# Mutating a nanobody against a bacterial histidine kinase

The target is a bacterial histidine kinase, and the sequence used here may represent a single domain. The nanobody's site spans helices, loops and part of a strand, mixing charged side chains with small nonpolar ones.

Target sequence: MSAKVILYVEDNEFNRKIVRDLLKRTKYELIEAHDGEAGVATAIEKKPDLILMDIQLPKISGMEAMRRIRSEESMAETPIIAITSFALSGDDVKAKEAGATAYLAKPYSPFDLLKAIRSLLPEA

Starting nanobody: QVQLQESGGGLVQPGGSLRLSCAASGFTFKIISSSWVRQAPGEGREWVSSIFSRSGVIWYADSVKGRFTIARDNVKNTLYLLMDSLKSDDTAVYYCAKLVYLPDGTTELYWGQGTQVTVSS

This is the structural model for those sequences.
């Protein structure tokens, strides 16, 4: 049985390491992209089962990345969890309008992130 | 012409139940997801629940999880929100929203007019 693949789009190496370490004890496989353009390209190429999308990214924003991903018919329903900075007004609304499945504000607990992932993508 | 019509709102006591409906017509494009969104007076919009059209994946906001149930009837082309254990904090206008895949390869979000839900003792 193939592992479920999660794409994490995040430019900050420290944040990527936190999520990598969290998922290491799960059956999920993690792939990473470091900016919004790479995130879109990787999503289209690898067709992950779930996407963790940081909204503040270099090149294009996570909002624009989500819109582009949703415009690909094969990815139209792939779960996307938008991860945004706490206190930015309206980012949850904008993320949902851009096609996010769920929204998680920073700072989030690692257990809340894993819970959000499992509710949208059960482990095999 | 695309139309979304919500109904089923009203006045209810705390602990009560309501069922909202959203009838959709005029959609000739693929619907990606259907959602309930609420807005209390003087506040921003809050996404309440969503369901994806092909996969059936469902999402609920933490504030309503365990109390609200999203459902659909594809024969009647109707989206539902079953609301149980209502609280005063649930008082809002409830909107139906649909994310649609357009022929030009872009997406667009369509909104209904809303139905008022008031929870008061």
């Amino acid at each position: 049985m193939s592992a479920k693949v999660i794409l994490y789009v995040e430019d900050n190496e420290f944040n990527r390491k936190i999520v990598r370490d969290l998922l290491k004890r799960t059956k999920y496989e993690l792939i990473e992209a470091h900016d919004g353009e790479a995130g879109v390209a990787t999503a289209i190429e690898k067709k992950p089962d779930l996407i963790l999308m940081d909204i503040q990214l270099p090149k294009i924003s996570g909002m624009e990345a989500m819109r582009r991903i949703r415009s690909e018919e094969s990815m139209a329903e792939t779960p996307i969890i938008a991860i945004t900075s706490f206190a930015l007004s309206g980012d949850d609304v904008k993320a949902k309008e851009a096609g996010a499945t769920a929204y998680l504000a920073k700072p989030y607990s690692p257990f809340d992130l894993l819970k959000a992932i499992r509710s949208l993508l059960p482990e095999a | 012409q695309v139309q979304l019509q919500e109904s089923g709102g009203g006045l209810v006591q705390p602990g009560g139940s309501l069922r909202l409906s959203c009838a959709a017509s005029g959609f000739t494009f693929k619907i990606i997801s259907s959602s309930w969104v609420r807005q209390a007076p003087g506040e921003g919009r809050e996404w309440v629940s969503s369901i994806f059209s092909r996969s059936g994946v469902i999402w609920y906001a933490d504030s309503v999880k365990g109390r609200f149930t999203i459902a659909r009837d594809n024969v009647k082309n109707t989206l539902y929100l079953l609301m149980d254990s209502l609280k005063s904090d649930d008082t809002a206008v409830y909107y139906c929203a649909k994310l649609v895949y357009l022929p030009d390869g872009t997406t667009e979000l369509y909104w209904g007019q809303g139905t008022q839900v008031t929870v008061s003792s």

Residues are numbered sequentially along each chain, without an antibody numbering scheme. All structures and binding outcomes here come from calculation rather than experiment.

In the starting model, the nanobody's first binding loop, CDR1, meets target E73 and A76. CDR2 reaches from target E77 across T101 to K96, and CDR3 touches target R70, S71 and E97. Each variant is compared with its parent, the best design up to that point.

## Variant 1: L109W

L109, in CDR3, rests against target E97. With tryptophan here, the nanobody is predicted to bind better. W109 hydrogen bonds to the E97 backbone, and the gain may come from the indole NH, a donor that the leucine side chain lacks. L109W is carried forward.

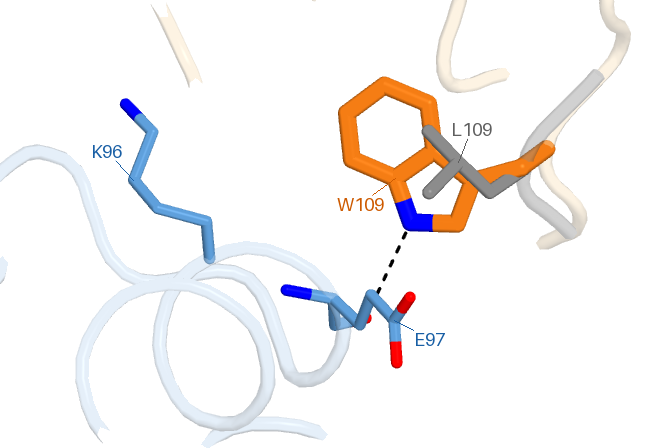
L109W beside target K96 and E97, with the old side chain in gray, the new one in orange and target residues in blue. Throughout, dashed lines are the polar contacts of just the one model drawn; a bond that most other predictions lack is treated as absent in the text.

## Variant 2: W59N + Y101T + T107Q

W59 in CDR2 lies against target K96 and A102. In CDR3, Y101 contacts target S71 and E73, hydrogen bonding to the S71 backbone, while T107 touches target R70. The calculation strongly disfavors this combination and finds no reliable binding orientation. Losing the aromatic surfaces is a plausible cause, but the mutations' effects cannot be separated. The parent stays.

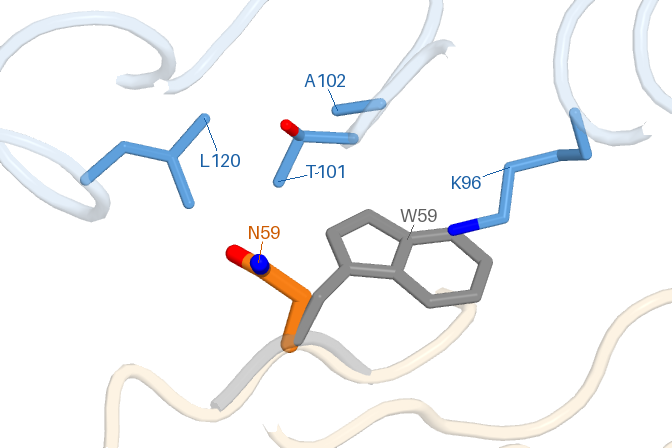
W59N, superimposed on the parent's pose, near target K96, T101, A102 and L120.

## Variant 3: T107V

Valine replaces the hydroxyl of T107, the CDR3 residue against target R70, with a methyl group. The variant is predicted to bind far worse and is set aside. It cannot be placed confidently on the target, so no contacts explain why so small a change costs so much.

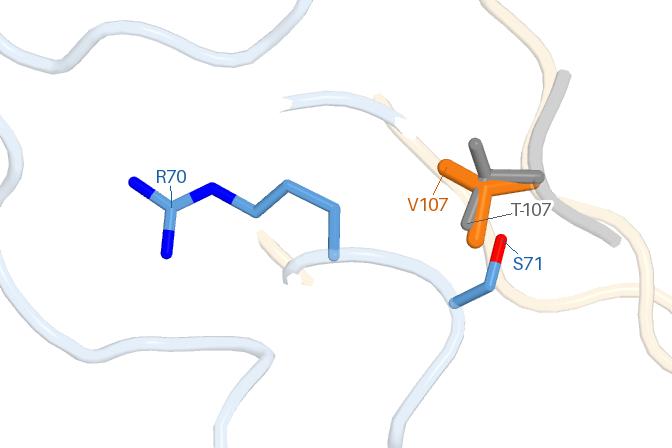
T107V beside target R70 and S71.

## Variant 4: Y101R

Y101 in CDR3 hydrogen bonds to the target S71 backbone and leans on S71 and E73. Arginine outperforms it in silico. R101 preserves the hydrogen bond and the E73 contact, and its positive charge probably suits the acidic target loop containing E72 and E73. Y101R joins the parent.

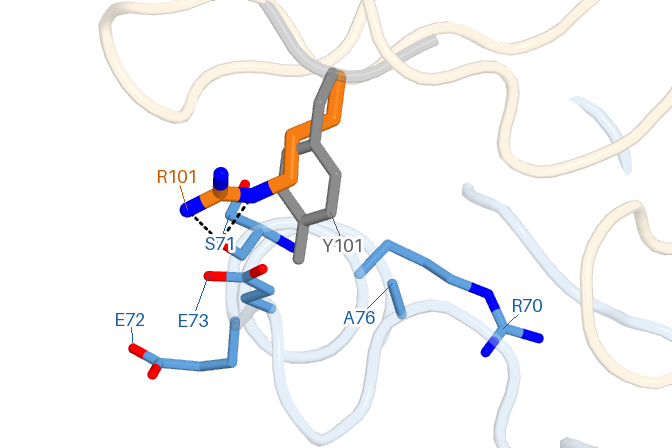
Y101R among target R70, S71, E72, E73 and A76.

## Variant 5: S53R + S55L + R101A

In CDR2, S53 grazes target E77, while S55 hydrogen bonds to it through backbone and side chain. R101 in CDR3 engages target S71 and E73. Together, the mutations are predicted to be strongly deleterious and are not kept. R53 remains peripheral, L55 trades the side-chain hydrogen bond for packing, and A101 makes no lasting contact. The losses at either 55 or 101 could contribute.

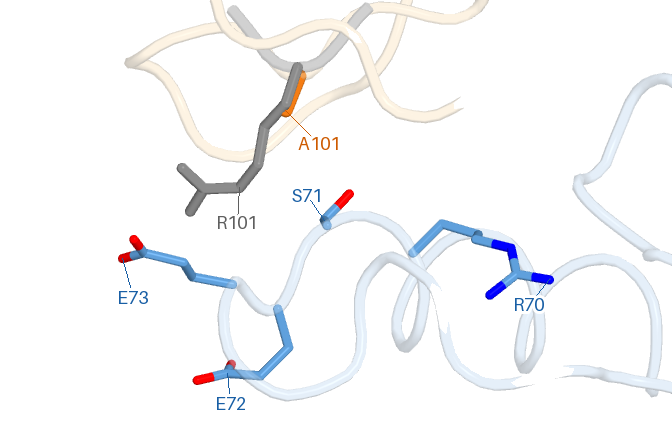
R101A near target R70, S71, E72 and E73.

## Variant 6: T107V

T107, still against target R70, again becomes valine, now in a parent carrying R101. This time the calculation favors the mutation, and it is retained. V107 keeps the R70 contact, although nanobody G105 loses its backbone hydrogen bond to target S71.

Valine may suit the hydrocarbon portion of R70, but that cannot be the whole explanation. Variants 3 and 6 differ only at nanobody position 101, so the effect depends on that residue, perhaps through the way CDR3 settles on the target.

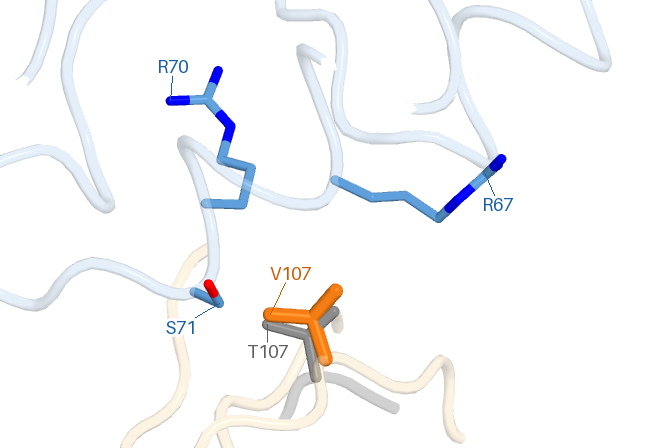
T107V beside target R67, R70 and S71.

## Variant 7: F52Y

The ring of F52, in CDR2, sits against target R70, E77 and T101. Adding a hydroxyl is predicted to be neutral. Y52 gains a hydrogen bond to T101 but leaves R70. Nanobody S50 also loses its hydrogen bond to target K96, and W59 its contact with target Y103. Gains and losses appear to cancel, and the parent keeps F52.

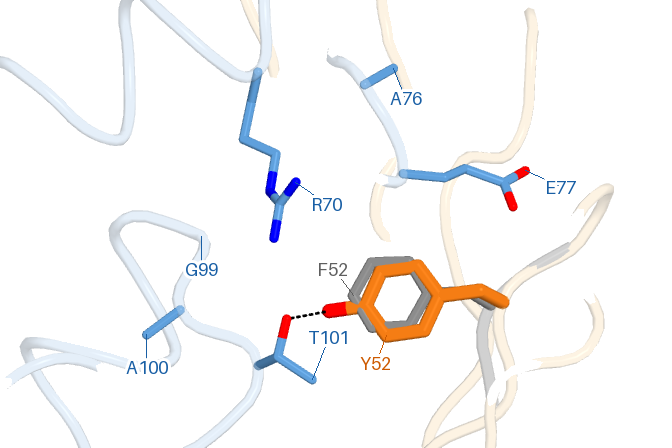
F52Y with nearby target residues, including R70, E77 and T101.

## Variant 8: K30R + I32R + W59Y

In CDR1, K30 forms a salt bridge with target E73, and I32 touches target A76. W59 in CDR2 covers target K96, T101, A102 and Y103. This variant severely underperforms in silico and is dropped. No dependable arrangement of the complex emerges. Crowding at position 32 or the smaller ring at 59 might be responsible, but neither is tested alone.

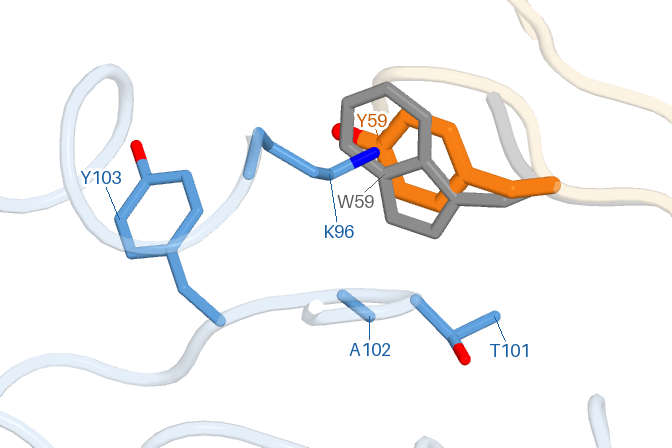
W59Y near target K96, T101, A102 and Y103.

## Variant 9: I32H

I32 gives CDR1 a nonpolar contact with target A76. Histidine is strongly disfavored by the calculation, so isoleucine stays. H32 still reaches A76, but nanobody S53 loses its backbone hydrogen bond to target E77, and R101 and V107 lose their packing against target S71 and R70, respectively. The flat, polar ring may fit poorly enough to shift the other loops.

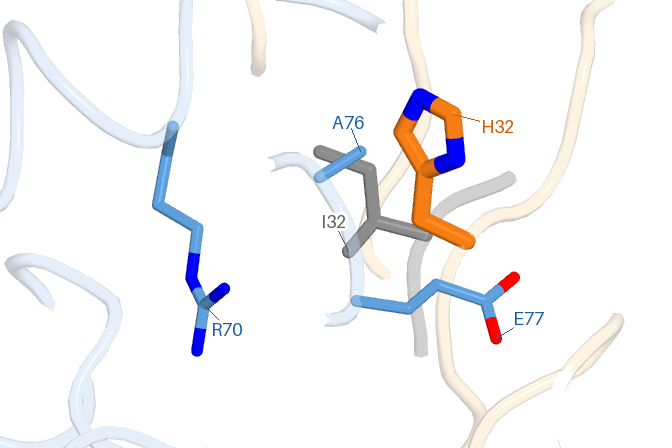
I32H beside target R70, A76 and E77.

## Variant 10: S55F

S55 in CDR2 holds target E77 through backbone and side-chain hydrogen bonds. Predicted binding is far worse with phenylalanine, which is not adopted. F55 only brushes E77, and the salt bridge from nanobody K30 moves from target E73 to E77. A small hydroxyl-bearing residue probably fits this carboxylate in a way that a bulky ring cannot.

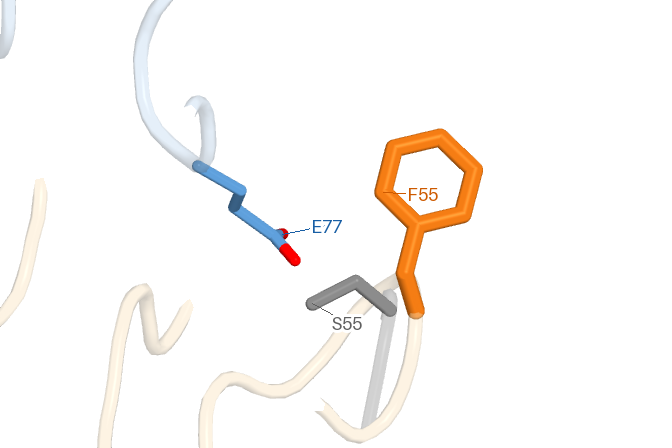
S55F beside target E77.

## Variant 11: K30R + F52Y + L99M

K30 in CDR1 pairs with target E73, F52 in CDR2 contacts target R70, E77 and T101, and L99 in CDR3 scarcely reaches target G99. The combination is predicted to be beneficial and becomes the parent.

R30 forms salt bridges with both E73 and E77, Y52 hydrogen bonds to T101, and M99 settles against G99. The contacts lost in variant 7 are lost again. Since F52Y alone is predicted to be neutral, the gain plausibly involves arginine's broad charged group, methionine's flexible reach, or both.

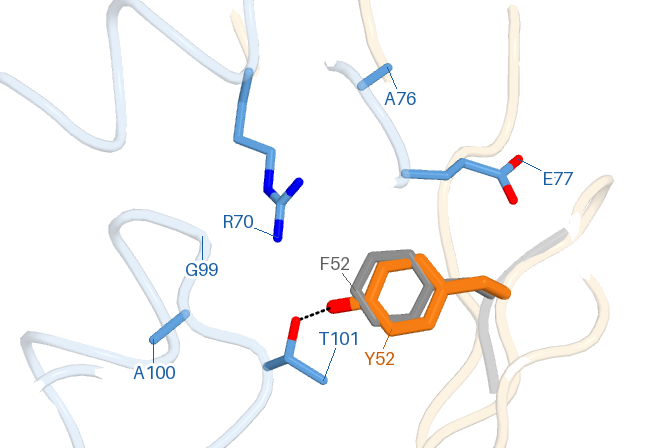
F52Y in this combination, near target R70, E77, G99 and T101.

## Variant 12: Y52P + S53R + W109L

In CDR2, Y52 contacts target E77 and T101, while S53 skims E77. W109 in CDR3 lies against target E97 and hydrogen bonds to its backbone. The variant is predicted to bind much worse, leaving the parent unchanged.

P52 loses T101, L109 loses the hydrogen bond, R53 stays marginal, and nanobody R30 no longer packs against E77. New contacts from nanobody S50, V57 and V107 to target K96, L120 and S71, respectively, apparently cannot compensate. Proline may also distort CDR2.

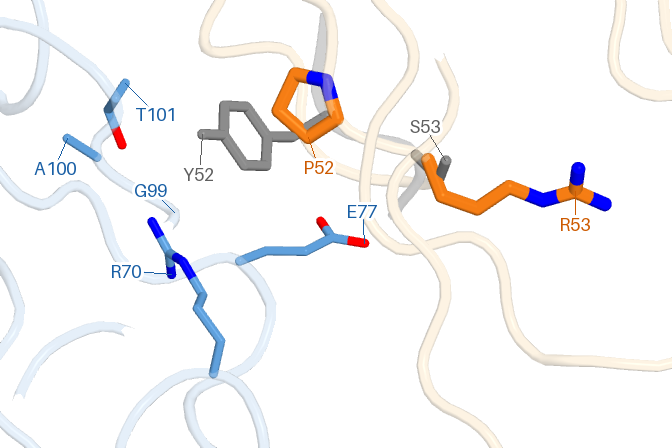
Y52P + S53R near target R70, E77 and T101.

## Variant 13: R54K

R54 in CDR2 forms a salt bridge with target E73, rests on target E77 and hydrogen bonds to it through its own backbone. Lysine makes little difference to the prediction. K54 reproduces these interactions, suggesting that either long, positive side chain serves. The parent retains R54.

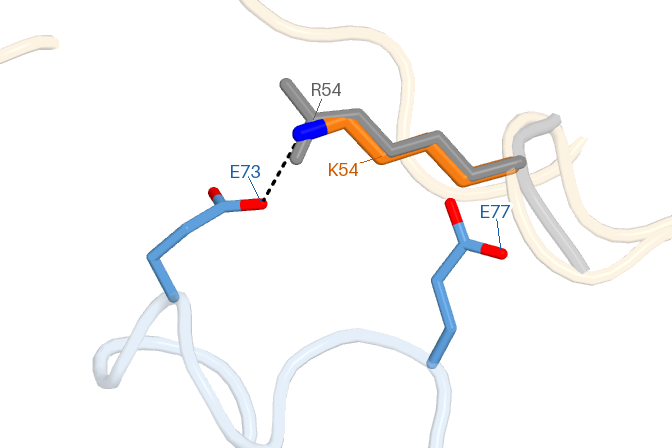
R54K beside target E73 and E77.

## Variant 14: I31L + R54E + V57K

I31 in CDR1 and V57 in CDR2 make only glancing contact with target E77 and L120, respectively, whereas R54 engages target E73 and E77. The calculation heavily disfavors this set, and it is discarded without yielding a trustworthy model of the complex. Repulsion between E54 and the acidic loop is a reasonable suspect, although lysine near nonpolar L120 could also matter.

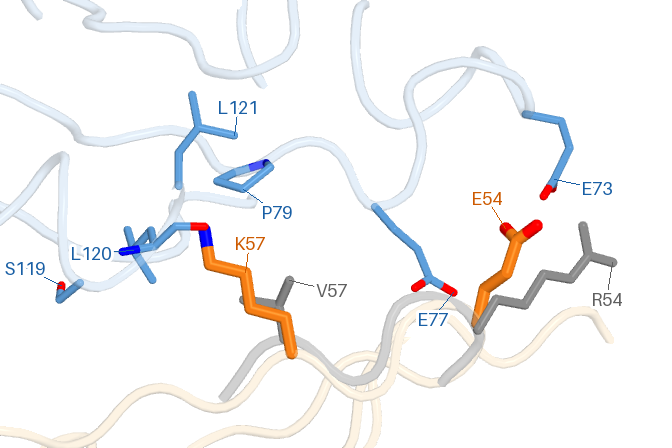
R54E + V57K, superimposed on the parent's pose, near target E73, E77 and L120.

## Variant 15: R30E

R30 in CDR1 bridges target E73 and E77. Reversing its charge is predicted to be deleterious, so R30 stays. E30 lies close to both carboxylates and probably repels them. Nanobody R54 gains a salt bridge with E77 and a hydrogen bond to the E73 backbone, which may soften the penalty.

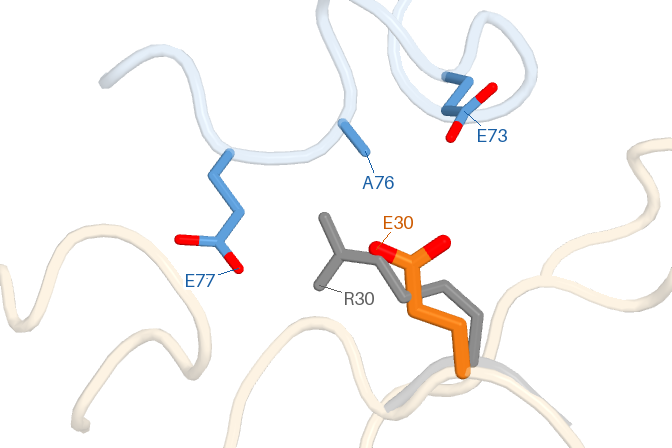
R30E beside target E73, A76 and E77.

## Variant 16: G105Y

G105 in CDR3 lightly touches target S71. The tyrosine variant performs about as well as its parent in silico and is not carried forward. Y105 hardly engages S71 either, suggesting that the ring adds little useful surface. Nanobody R101 exchanges packing against target E73 for a salt bridge with it.

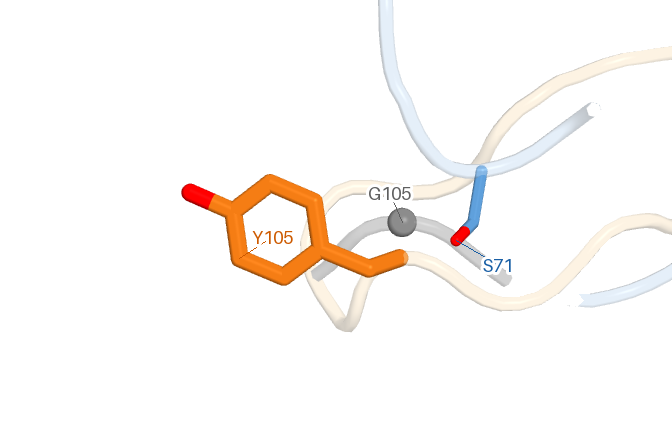
G105Y beside target S71.

## The resulting design

Variant 11 is the best overall. It carries K30R + F52Y + L99M + Y101R + T107V + L109W and is predicted to bind far better than the starting nanobody, with a confidently modelled interface.

Final sequence: QVQLQESGGGLVQPGGSLRLSCAASGFTFRIISSSWVRQAPGEGREWVSSIYSRSGVIWYADSVKGRFTIARDNVKNTLYLLMDSLKSDDTAVYYCAKMVRLPDGTVEWYWGQGTQVTVSS

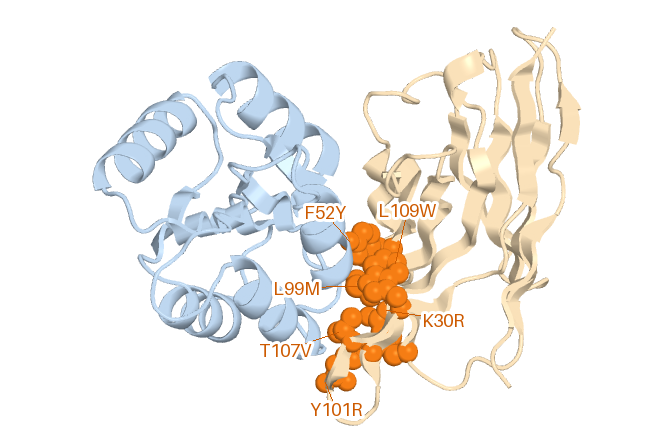
The final complex, with the target in pale blue, the nanobody in pale orange and side chains that differ from the start as orange spheres.

## What this target wants from a binder

Around target E73 and E77, the predictions favor positive charge and hydrogen bond donors: arginine at nanobody positions 30 and 101, arginine or lysine at 54, and serine at 55. They also favor isoleucine at 32 against target A76, phenylalanine or tyrosine at 52 against target T101, and tryptophan at 109 against target E97. Valine at 107, against target R70, is favored alongside R101 but strongly disfavored alongside Y101.

The preferred model also places nanobody W59 on target K96, A102 and L120, and M99 on target G99. From the framework, W47 covers target V93 and K96, and R45 pairs with target E97. No variant isolates these residues' contributions.

The calculations argue against acidic residues facing E73 and E77, a bulky ring at 55 and histidine at 32. Less directly, because the evidence comes from combined mutations, they discourage shrinking the aromatic side chains at 52 and 59.